The target is a DUF1963 domain-containing protein from Bacillales.

Target sequence: MSQLNSQIGGYPSWVQDPAYPLCPCCEQRMRFIGQIDYADFDEYAEGIFYMFICPKDSITATIYQQS

Starting nanobody, numbered sequentially along the chain: QVQLQESGGGSVQPGGSLTLSCAASGYTGSILLSGWFRQAPGKENEGVAAIITRTGVTTYADSVKGRFTISRDNAKDTVYLRMNSLKPEDTAIYYCASVTFYSKRGVSFGYWGQGTQVTVSS

Co-folded model of the target and the binder:
């Protein structure tokens, strides 16, 4: 079974507890826009980067999780 | 901090091409990956393409595969999105963002700029 988790759009494939960040300006839950499984692009890398954007403000957030 | 500035948008006819640029400044050595996102009027933000800084490996949304190419000029700290075979549904404001991951802990916040408008219409 493939464990590849890179995607643009859709829903996060959380490898730890779900952790949607809140926008530091408006405190709304930030919108998920994609994730990158580092192993898809570097065979010795581990972990997933999850990318978010605030729907109201010009703010992005990035979270890293590793199982 | 890393600062990003988008440019290169404009109006084209269907089937046309445009290349967007995203210039990075500041602590650019900490950039792990860069990406492009877009928002069409009345729609949610959509991820478009991303590139891993160290390896150059890319990923694309299904809706743009085969038509868009993301690339990076490491000497200029600039990321490009070459868009070919443009369609009316590609009309949107395009934003670039970078993932800076100095620590594998917590949440890293950043900013994206004002964006650059791409309009595809006859």
């Amino acid at each position: 079974m493939s464990q590849l988790n890179s995607q643009i759009g859709g829903y996060p494939s959380w490898v730890q507890d779900p952790a949607y960040p809140l926008c530091p300006c408006c405190e709304q839950r930030m919108r998920f826009i994609g994730q990158i499984d580092y192993a898809d692009f570097d065979e010795y890398a581990e972990g997933i980067f999850y990318m978010f954007i605030c729907p109201k403000d010009s703010i992005t957030a990035t979270i890293y999780q590793q199982s | 901090q890393v600062q990003l500035q988008e440019s290169g948008g404009g109006s084209v006819q269907p089937g046309g091409s445009l290349t967007l640029s995203c210039a990075a400044s500041g602590y650019t050595g900490s950039i792990l990956l860069s990406g492009w996102f877009r928002q069409a009027p009345g729609k949610e933000n959509e991820g478009v393409a991303a590139i891993i800084t160290r390896t150059g490996v890319t990923t694309y949304a299904d809706s743009v595969k085969g038509r868009f190419t993301i690339s990076r000029d490491n000497a200029k700290d600039t990321v490009y999105l070459r868009m070919n075979s443009l369609k009316p549904e590609d009309t949107a404001i395009y934003y670039c963002a970078s993932v800076t991951f100095y620590s594998k802990r917590g949440v890293s916040f950043g900013y994206w700029g004002q964006g650059t408008q791409v309009t595809v219409s006859s």

All structures here, and the effects of every change, are computed rather than measured.

The first candidate changes the binder's CDR3 with Phe109Gln and Gly110Arg. Neither original residue has known contacts, because the starting design, our initial template, cannot be placed reliably on the target. Predicted target engagement is reduced. The variant cannot be placed either, so contacts offer no explanation.

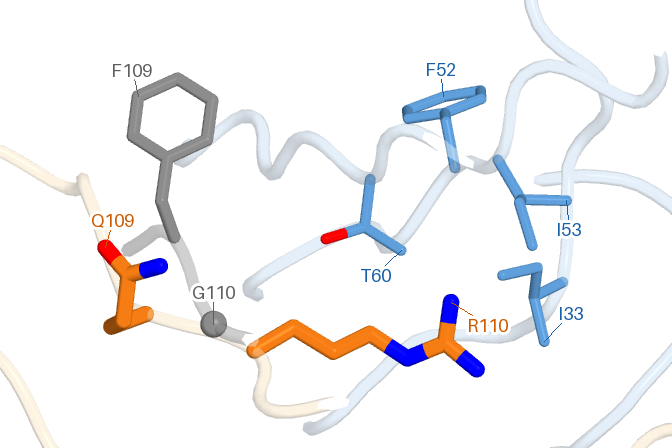
Phe109Gln and Gly110Arg near target Ile33, Phe52, Ile53 and Thr60, with the old binder overlaid on the new pose, old side chains in gray, new ones in orange and target residues in blue. The close-ups each come from a single predicted structure, whose polar contacts are dashed; the description keeps to bonds found in a majority of the models.

The next candidate pairs Arg54Asn in CDR2 with Gly110Phe, again at positions with no known partners. The complex is predicted to be less tight than the template's. Its arrangement remains uncertain, and neither change can be singled out.

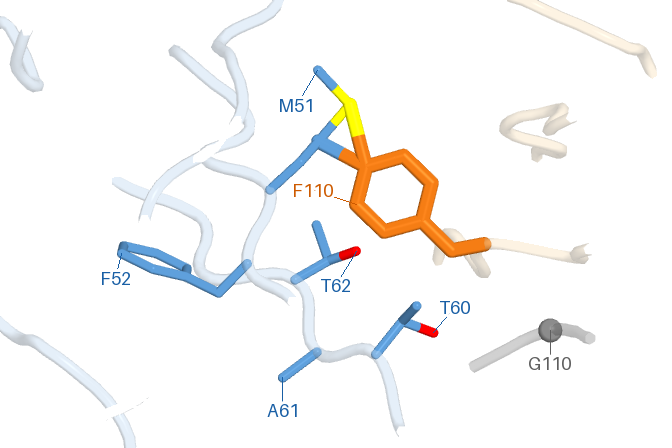
Gly110Phe near target Met51, Phe52, Thr60, Ala61 and Thr62, with the old binder overlaid on the new pose.

Now take Leu33Trp in CDR1 together with Phe101Tyr, Phe109Trp and Tyr111Asn in CDR3, all still without defined contacts. The model suggests a tighter binder, and this becomes the template.

A credible pose appears. Binder Trp109 lies against target Pro24, Met30, Ile59 and Ala61, and Trp33 meets target Met51. Asn111 only grazes target Ser58, Ile59 and Thr60, while Tyr101 makes no consistent contact. Covering nonpolar surface with large rings plausibly anchors the binder, but the four changes share the credit.

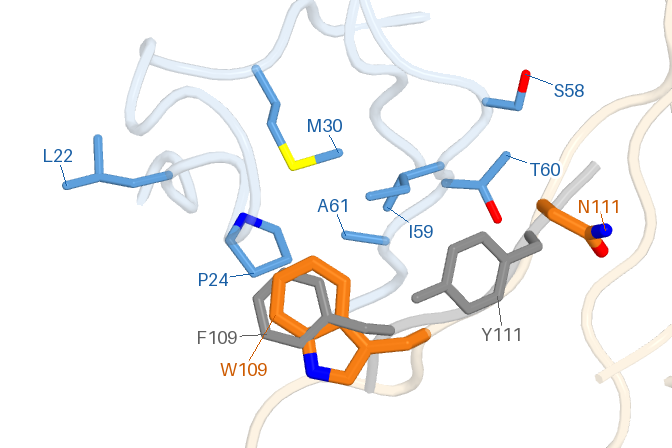
Phe109Trp and Tyr111Asn with target Pro24, Met30, Ser58, Ile59, Thr60 and Ala61.

Trp33Val and Arg54Lys come next. In the template, Trp33 rests on target Met51 and Arg54 forms a salt bridge with target Asp42. The predicted effect on engagement is neutral, so the template stays.

Val33 touches target Ile36 and Phe41 instead, and Lys54 loses the bridge and just brushes Phe41. Binder Asn45 and Trp112 gain packing on target Arg31 and Ile53, respectively. Either the lost contacts matter little or the new ones compensate.

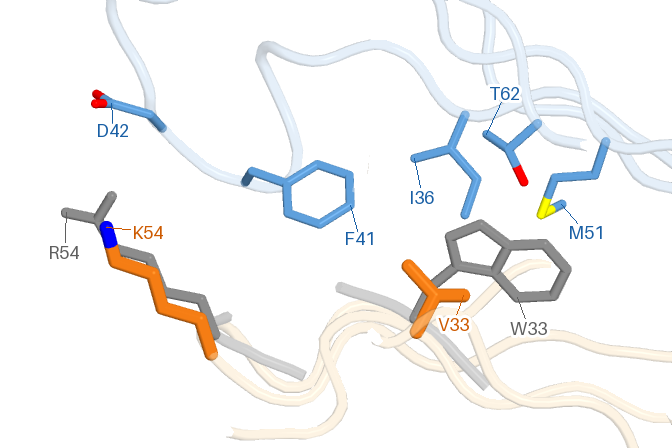
Trp33Val and Arg54Lys with target Ile36, Phe41, Asp42, Met51 and Thr62.

Ser108Phe alters a CDR3 residue that packs against target Thr62 and shares a backbone hydrogen bond with it. The variant is predicted to bind more tightly and becomes the template.

Phe108 keeps those same contacts. Nearby, binder Ser98 gains a backbone hydrogen bond to target Thr60 and Val99 settles on Thr60 and Ala61, although Lys104 leaves target Tyr64. Since the ring finds no new partner, the benefit may come from how CDR3 sits along this target strand.

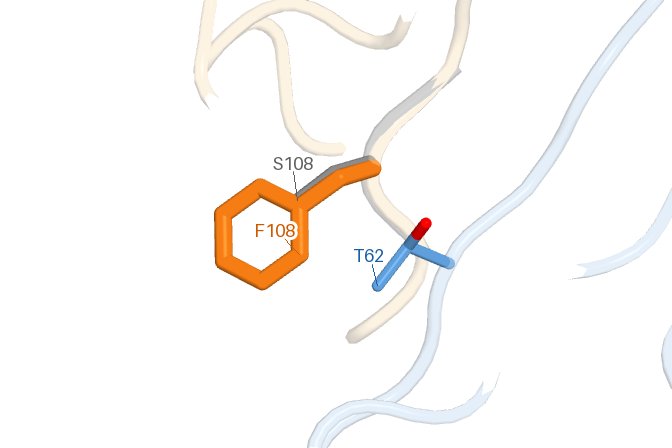
Ser108Phe with target Thr62.

Val99Trp enlarges a CDR3 side chain lying on target Thr60, Ala61 and Thr62. Computed binding is on par with the template, which is kept.

Trp99 reaches target Ile33 and Met51, retains Thr60 and Ala61, and hydrogen-bonds to the backbone of Phe52. Meanwhile, binder Trp33 loses a hydrogen bond to target Thr62, Ala50 leaves Met51, and contacts around target Phe41 are reshuffled. Gains and losses appear to cancel.

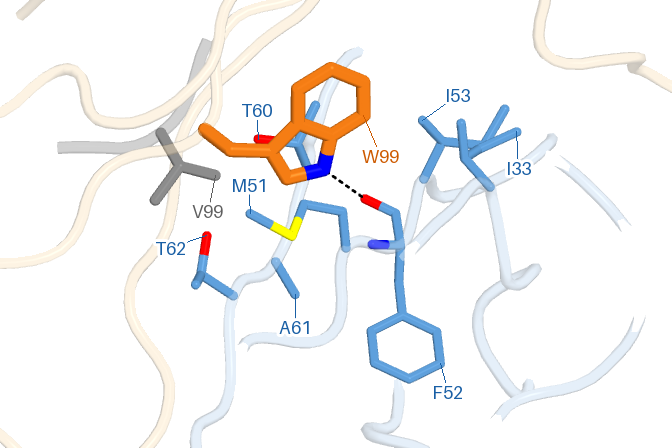
Val99Trp with target Ile33, Met51, Phe52, Thr60, Ala61 and Thr62.

Consider Leu32Val with Gly110Gln. Binder Leu32 touches target Phe49, and Gly110 hydrogen-bonds through its backbone to target Thr60. Predicted engagement falls sharply relative to the template.

No reliable pose survives. Glycine lets a backbone approach closely, so glutamine may crowd the pairing with Thr60, though the shorter residue at 32 could also contribute.

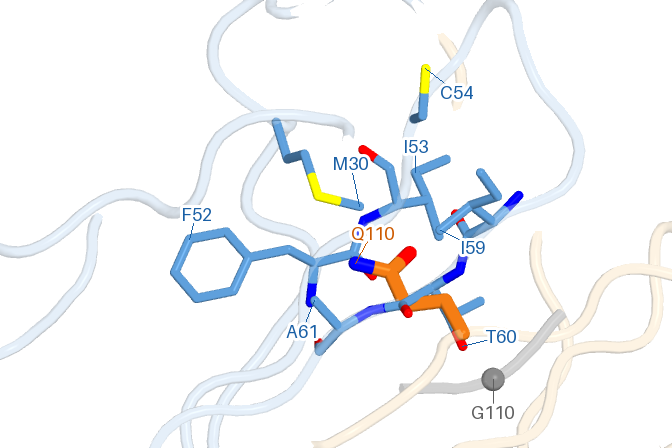
Gly110Gln near target Phe52, Ile53, Ile59, Thr60 and Ala61, with the variant overlaid on the template's pose.

Another candidate combines Ile52Val, Thr55Val, Val99Leu and Gly110Ala. In CDR2, Ile52 contacts target Ile36 and Thr55 contacts Phe41. In CDR3, Val99 covers target Thr60 through Thr62, and Gly110 pairs with Thr60. The complex is predicted to be far looser than the template's.

Again the binder has no dependable placement. Even a methyl group at 110 may be too much, but the accompanying changes prevent a firm conclusion.

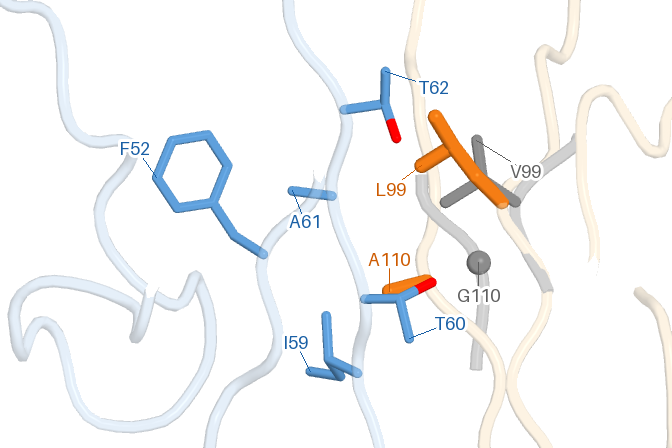
Val99Leu and Gly110Ala near target Phe52, Ile59, Thr60, Ala61 and Thr62, with the variant overlaid on the template's pose.

Ser98Ala and Gly110Leu alter two binder residues that each make backbone hydrogen bonding contact with target Thr60. The model points to a much looser binder, and the template stands.

The pose dissolves here too. A side chain at 110 is the common feature of the candidates that have lost it, although Ser98Ala is not separately tested.

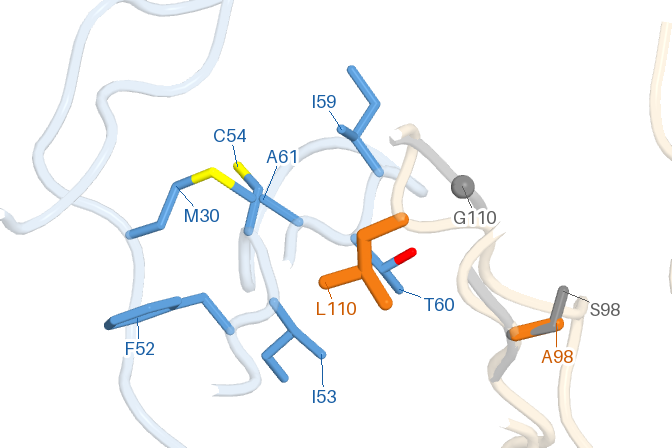
Ser98Ala and Gly110Leu near target Phe52, Ile53, Ile59, Thr60 and Ala61, with the variant overlaid on the template's pose.

Val99Trp returns, this time with Trp33His. The template's Trp33 packs on target Met51 and hydrogen-bonds to Thr62, while Val99 lies over Thr60 through Thr62. Predicted engagement improves, and both changes enter the template.

His33 nestles among target Ile36, Phe49 and Met51 and hydrogen-bonds to Tyr38. Trp99 covers target Ile33, Met51, Thr60 and Ala61, with hydrogen bonds to the backbones of Phe52 and Ala61. Recall that Val99Trp alone was neutral. Binder residues 33 and 99 both reach Met51, so shrinking one may let the other's bulk pay off.

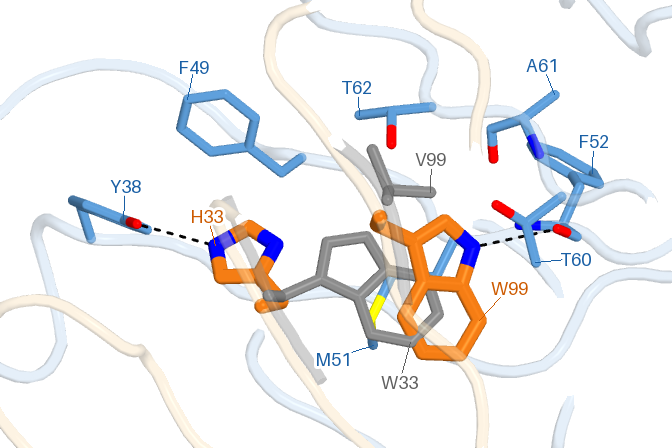
Trp33His and Val99Trp with target Tyr38, Phe49, Met51, Phe52, Thr60, Ala61 and Thr62.

His33Leu replaces the ring that touches target Ile36, Phe49 and Met51 and hydrogen-bonds to Tyr38. The variant is expected to bind about as tightly as the template, so histidine stays.

Leu33 packs against target Phe41 and Met51, and CDR2 picks up contacts with target Asp40 while giving up others. The hydrogen bond to Tyr38 thus seems dispensable. Beside Trp99, moderate size may matter more than polarity.

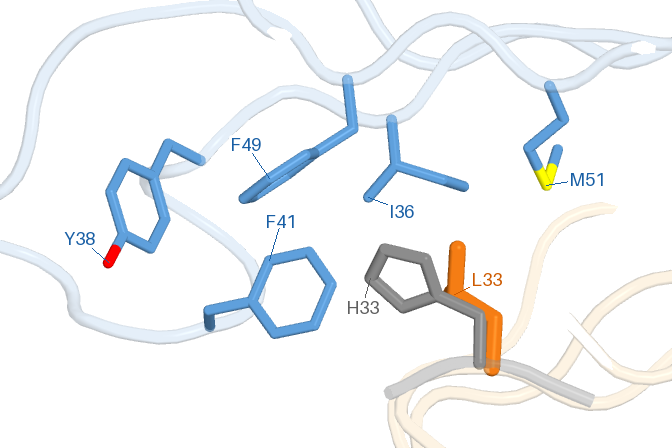
His33Leu with target Ile36, Tyr38, Phe41, Phe49 and Met51.

Ile52Asp puts a charge where the binder's CDR2 meets target Ile36 and Tyr38. Modelled binding is level with the template, and the change is not carried forward.

Asp52 keeps Tyr38 but loses Ile36. Binder Arg54 gains a hydrogen bond to target Tyr38, Thr100 gains a backbone hydrogen bond to Thr62, and Tyr101 reaches Phe49. These may offset the lost packing, including that of binder Phe37 on target Ile33.

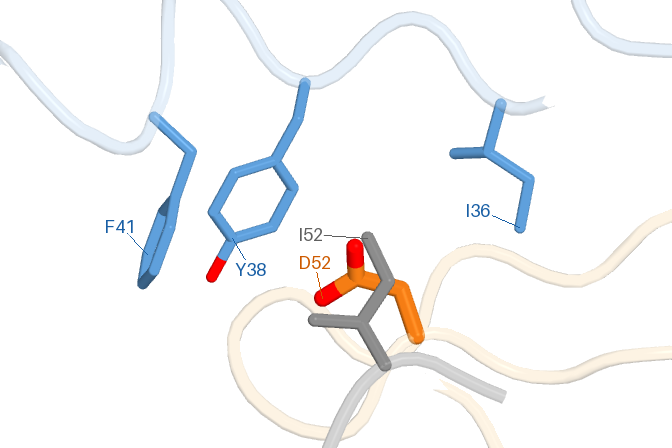
Ile52Asp with target Ile36, Tyr38 and Phe41.

Ile52Trp places a large ring at that same position, where isoleucine contacts target Ile36 and Tyr38. Predicted engagement is reduced relative to the template.

Trp52 keeps both partners and adds target Phe41 and Phe49. However, binder His33 loses its hydrogen bond to Tyr38, and both Phe37 and Trp99 come away from target Ile33. The ring probably displaces its neighbors, so more contacts at one position need not improve the whole interface.

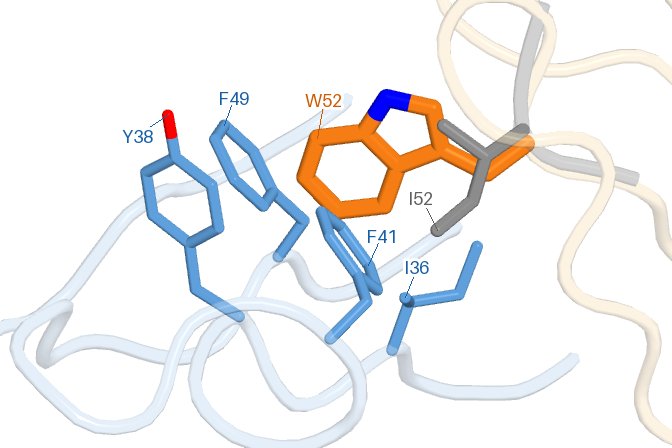
Ile52Trp with target Ile36, Tyr38, Phe41 and Phe49.

Gly110Val is made on its own, at the residue whose backbone pairs with target Thr60. The complex is predicted to be much less tight than the template's.

The binder can no longer be placed with confidence, and this time a single change is responsible. Every candidate with a side chain at 110 has fared worse, consistent with a close approach, or a backbone shape, that needs glycine.

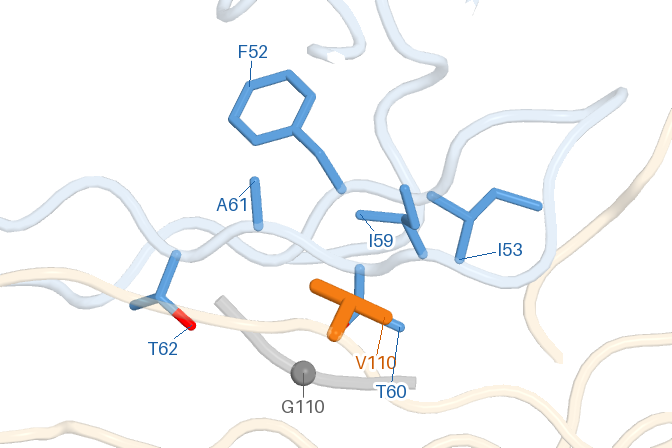
Gly110Val near target Phe52, Ile53, Ile59, Thr60, Ala61 and Thr62, with the variant overlaid on the template's pose.

Ala97Gly removes a methyl group at the base of CDR3, where alanine only skims target Thr60. The model suggests a looser binder, so alanine stays.

Gly97 has no lasting target contact, and binder Trp99 loses target Ile33, although Asn45 gains a hydrogen bond to target Arg31. Alanine may help by steadying the loop that presents Trp99.

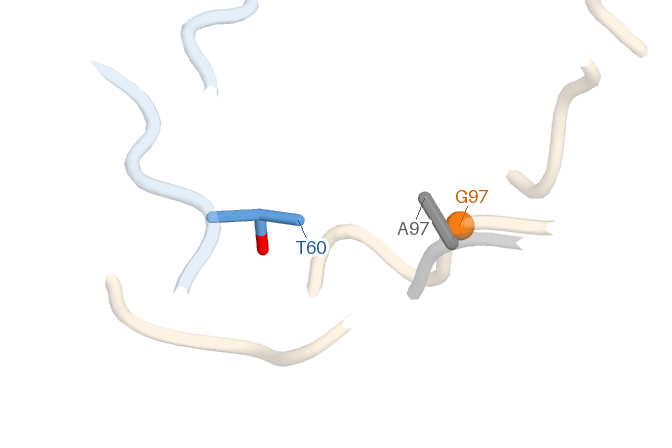
Ala97Gly with target Thr60.

Phe108Ser restores the starting residue where phenylalanine packs on target Thr62 and pairs with its backbone. Predicted engagement improves, and this becomes the template.

Ser108 keeps the backbone bond without the packing. Binder Thr100 gains a backbone hydrogen bond to Thr62 and Tyr101 reaches target Phe49 and Tyr64, while Trp99 releases Ala61. The opposite change helped earlier, before His33 and Trp99 were present. The preferred side chain at 108 therefore seems to depend on how the rest of the loop sits.

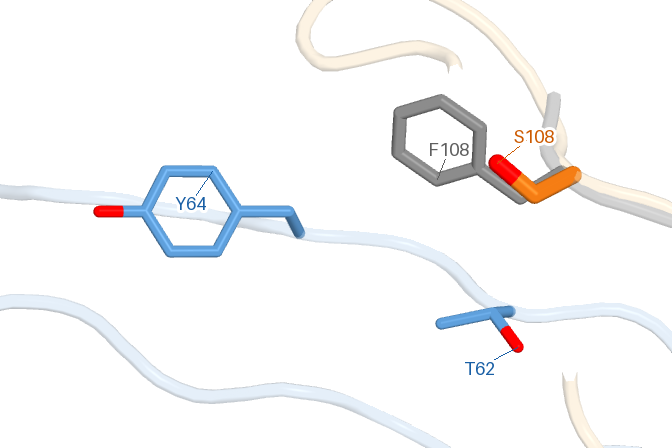
Phe108Ser with target Thr62 and Tyr64.

This candidate is the best overall. It carries Leu33His, Val99Trp, Phe101Tyr, Phe109Trp and Tyr111Asn, and is predicted to bind far better than the starting design, with a confidently modelled interface.

Final sequence: QVQLQESGGGSVQPGGSLTLSCAASGYTGSILHSGWFRQAPGKENEGVAAIITRTGVTTYADSVKGRFTISRDNAKDTVYLRMNSLKPEDTAIYYCASWTYYSKRGVSWGNWGQGTQVTVSS

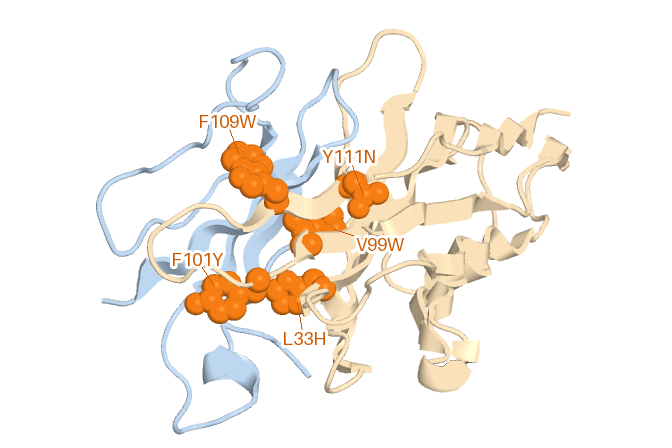
The whole final complex, with the target in pale blue, the binder in pale orange and side chains that differ from the start as orange spheres.

The predictions favor a binder that runs its backbone along target Ser58 through Thr62, hydrogen-bonding through binder positions 108, 110 and 112, with support from 98, 100 and 111. Glycine at 110 is the clearest requirement. Large aromatic side chains flank this pairing: binder Trp109 on target Pro24, Met30, Ile59 and Ala61, Trp99 on Ile33 and Met51, and Tyr101 on Phe49 and Tyr64. The framework also takes part, with Phe37 and Trp112 on target Ile53 and Glu44 forming a salt bridge to Arg31.

Toward target Ile36, Tyr38, Phe41 and Met51, the predictions favor moderate size: histidine or leucine at binder position 33, and isoleucine or aspartate at 52. With His33 and Trp99 in place, they prefer serine to phenylalanine at 108. They argue against tryptophan at 52, glycine at 97 and, above all, a side chain at 110.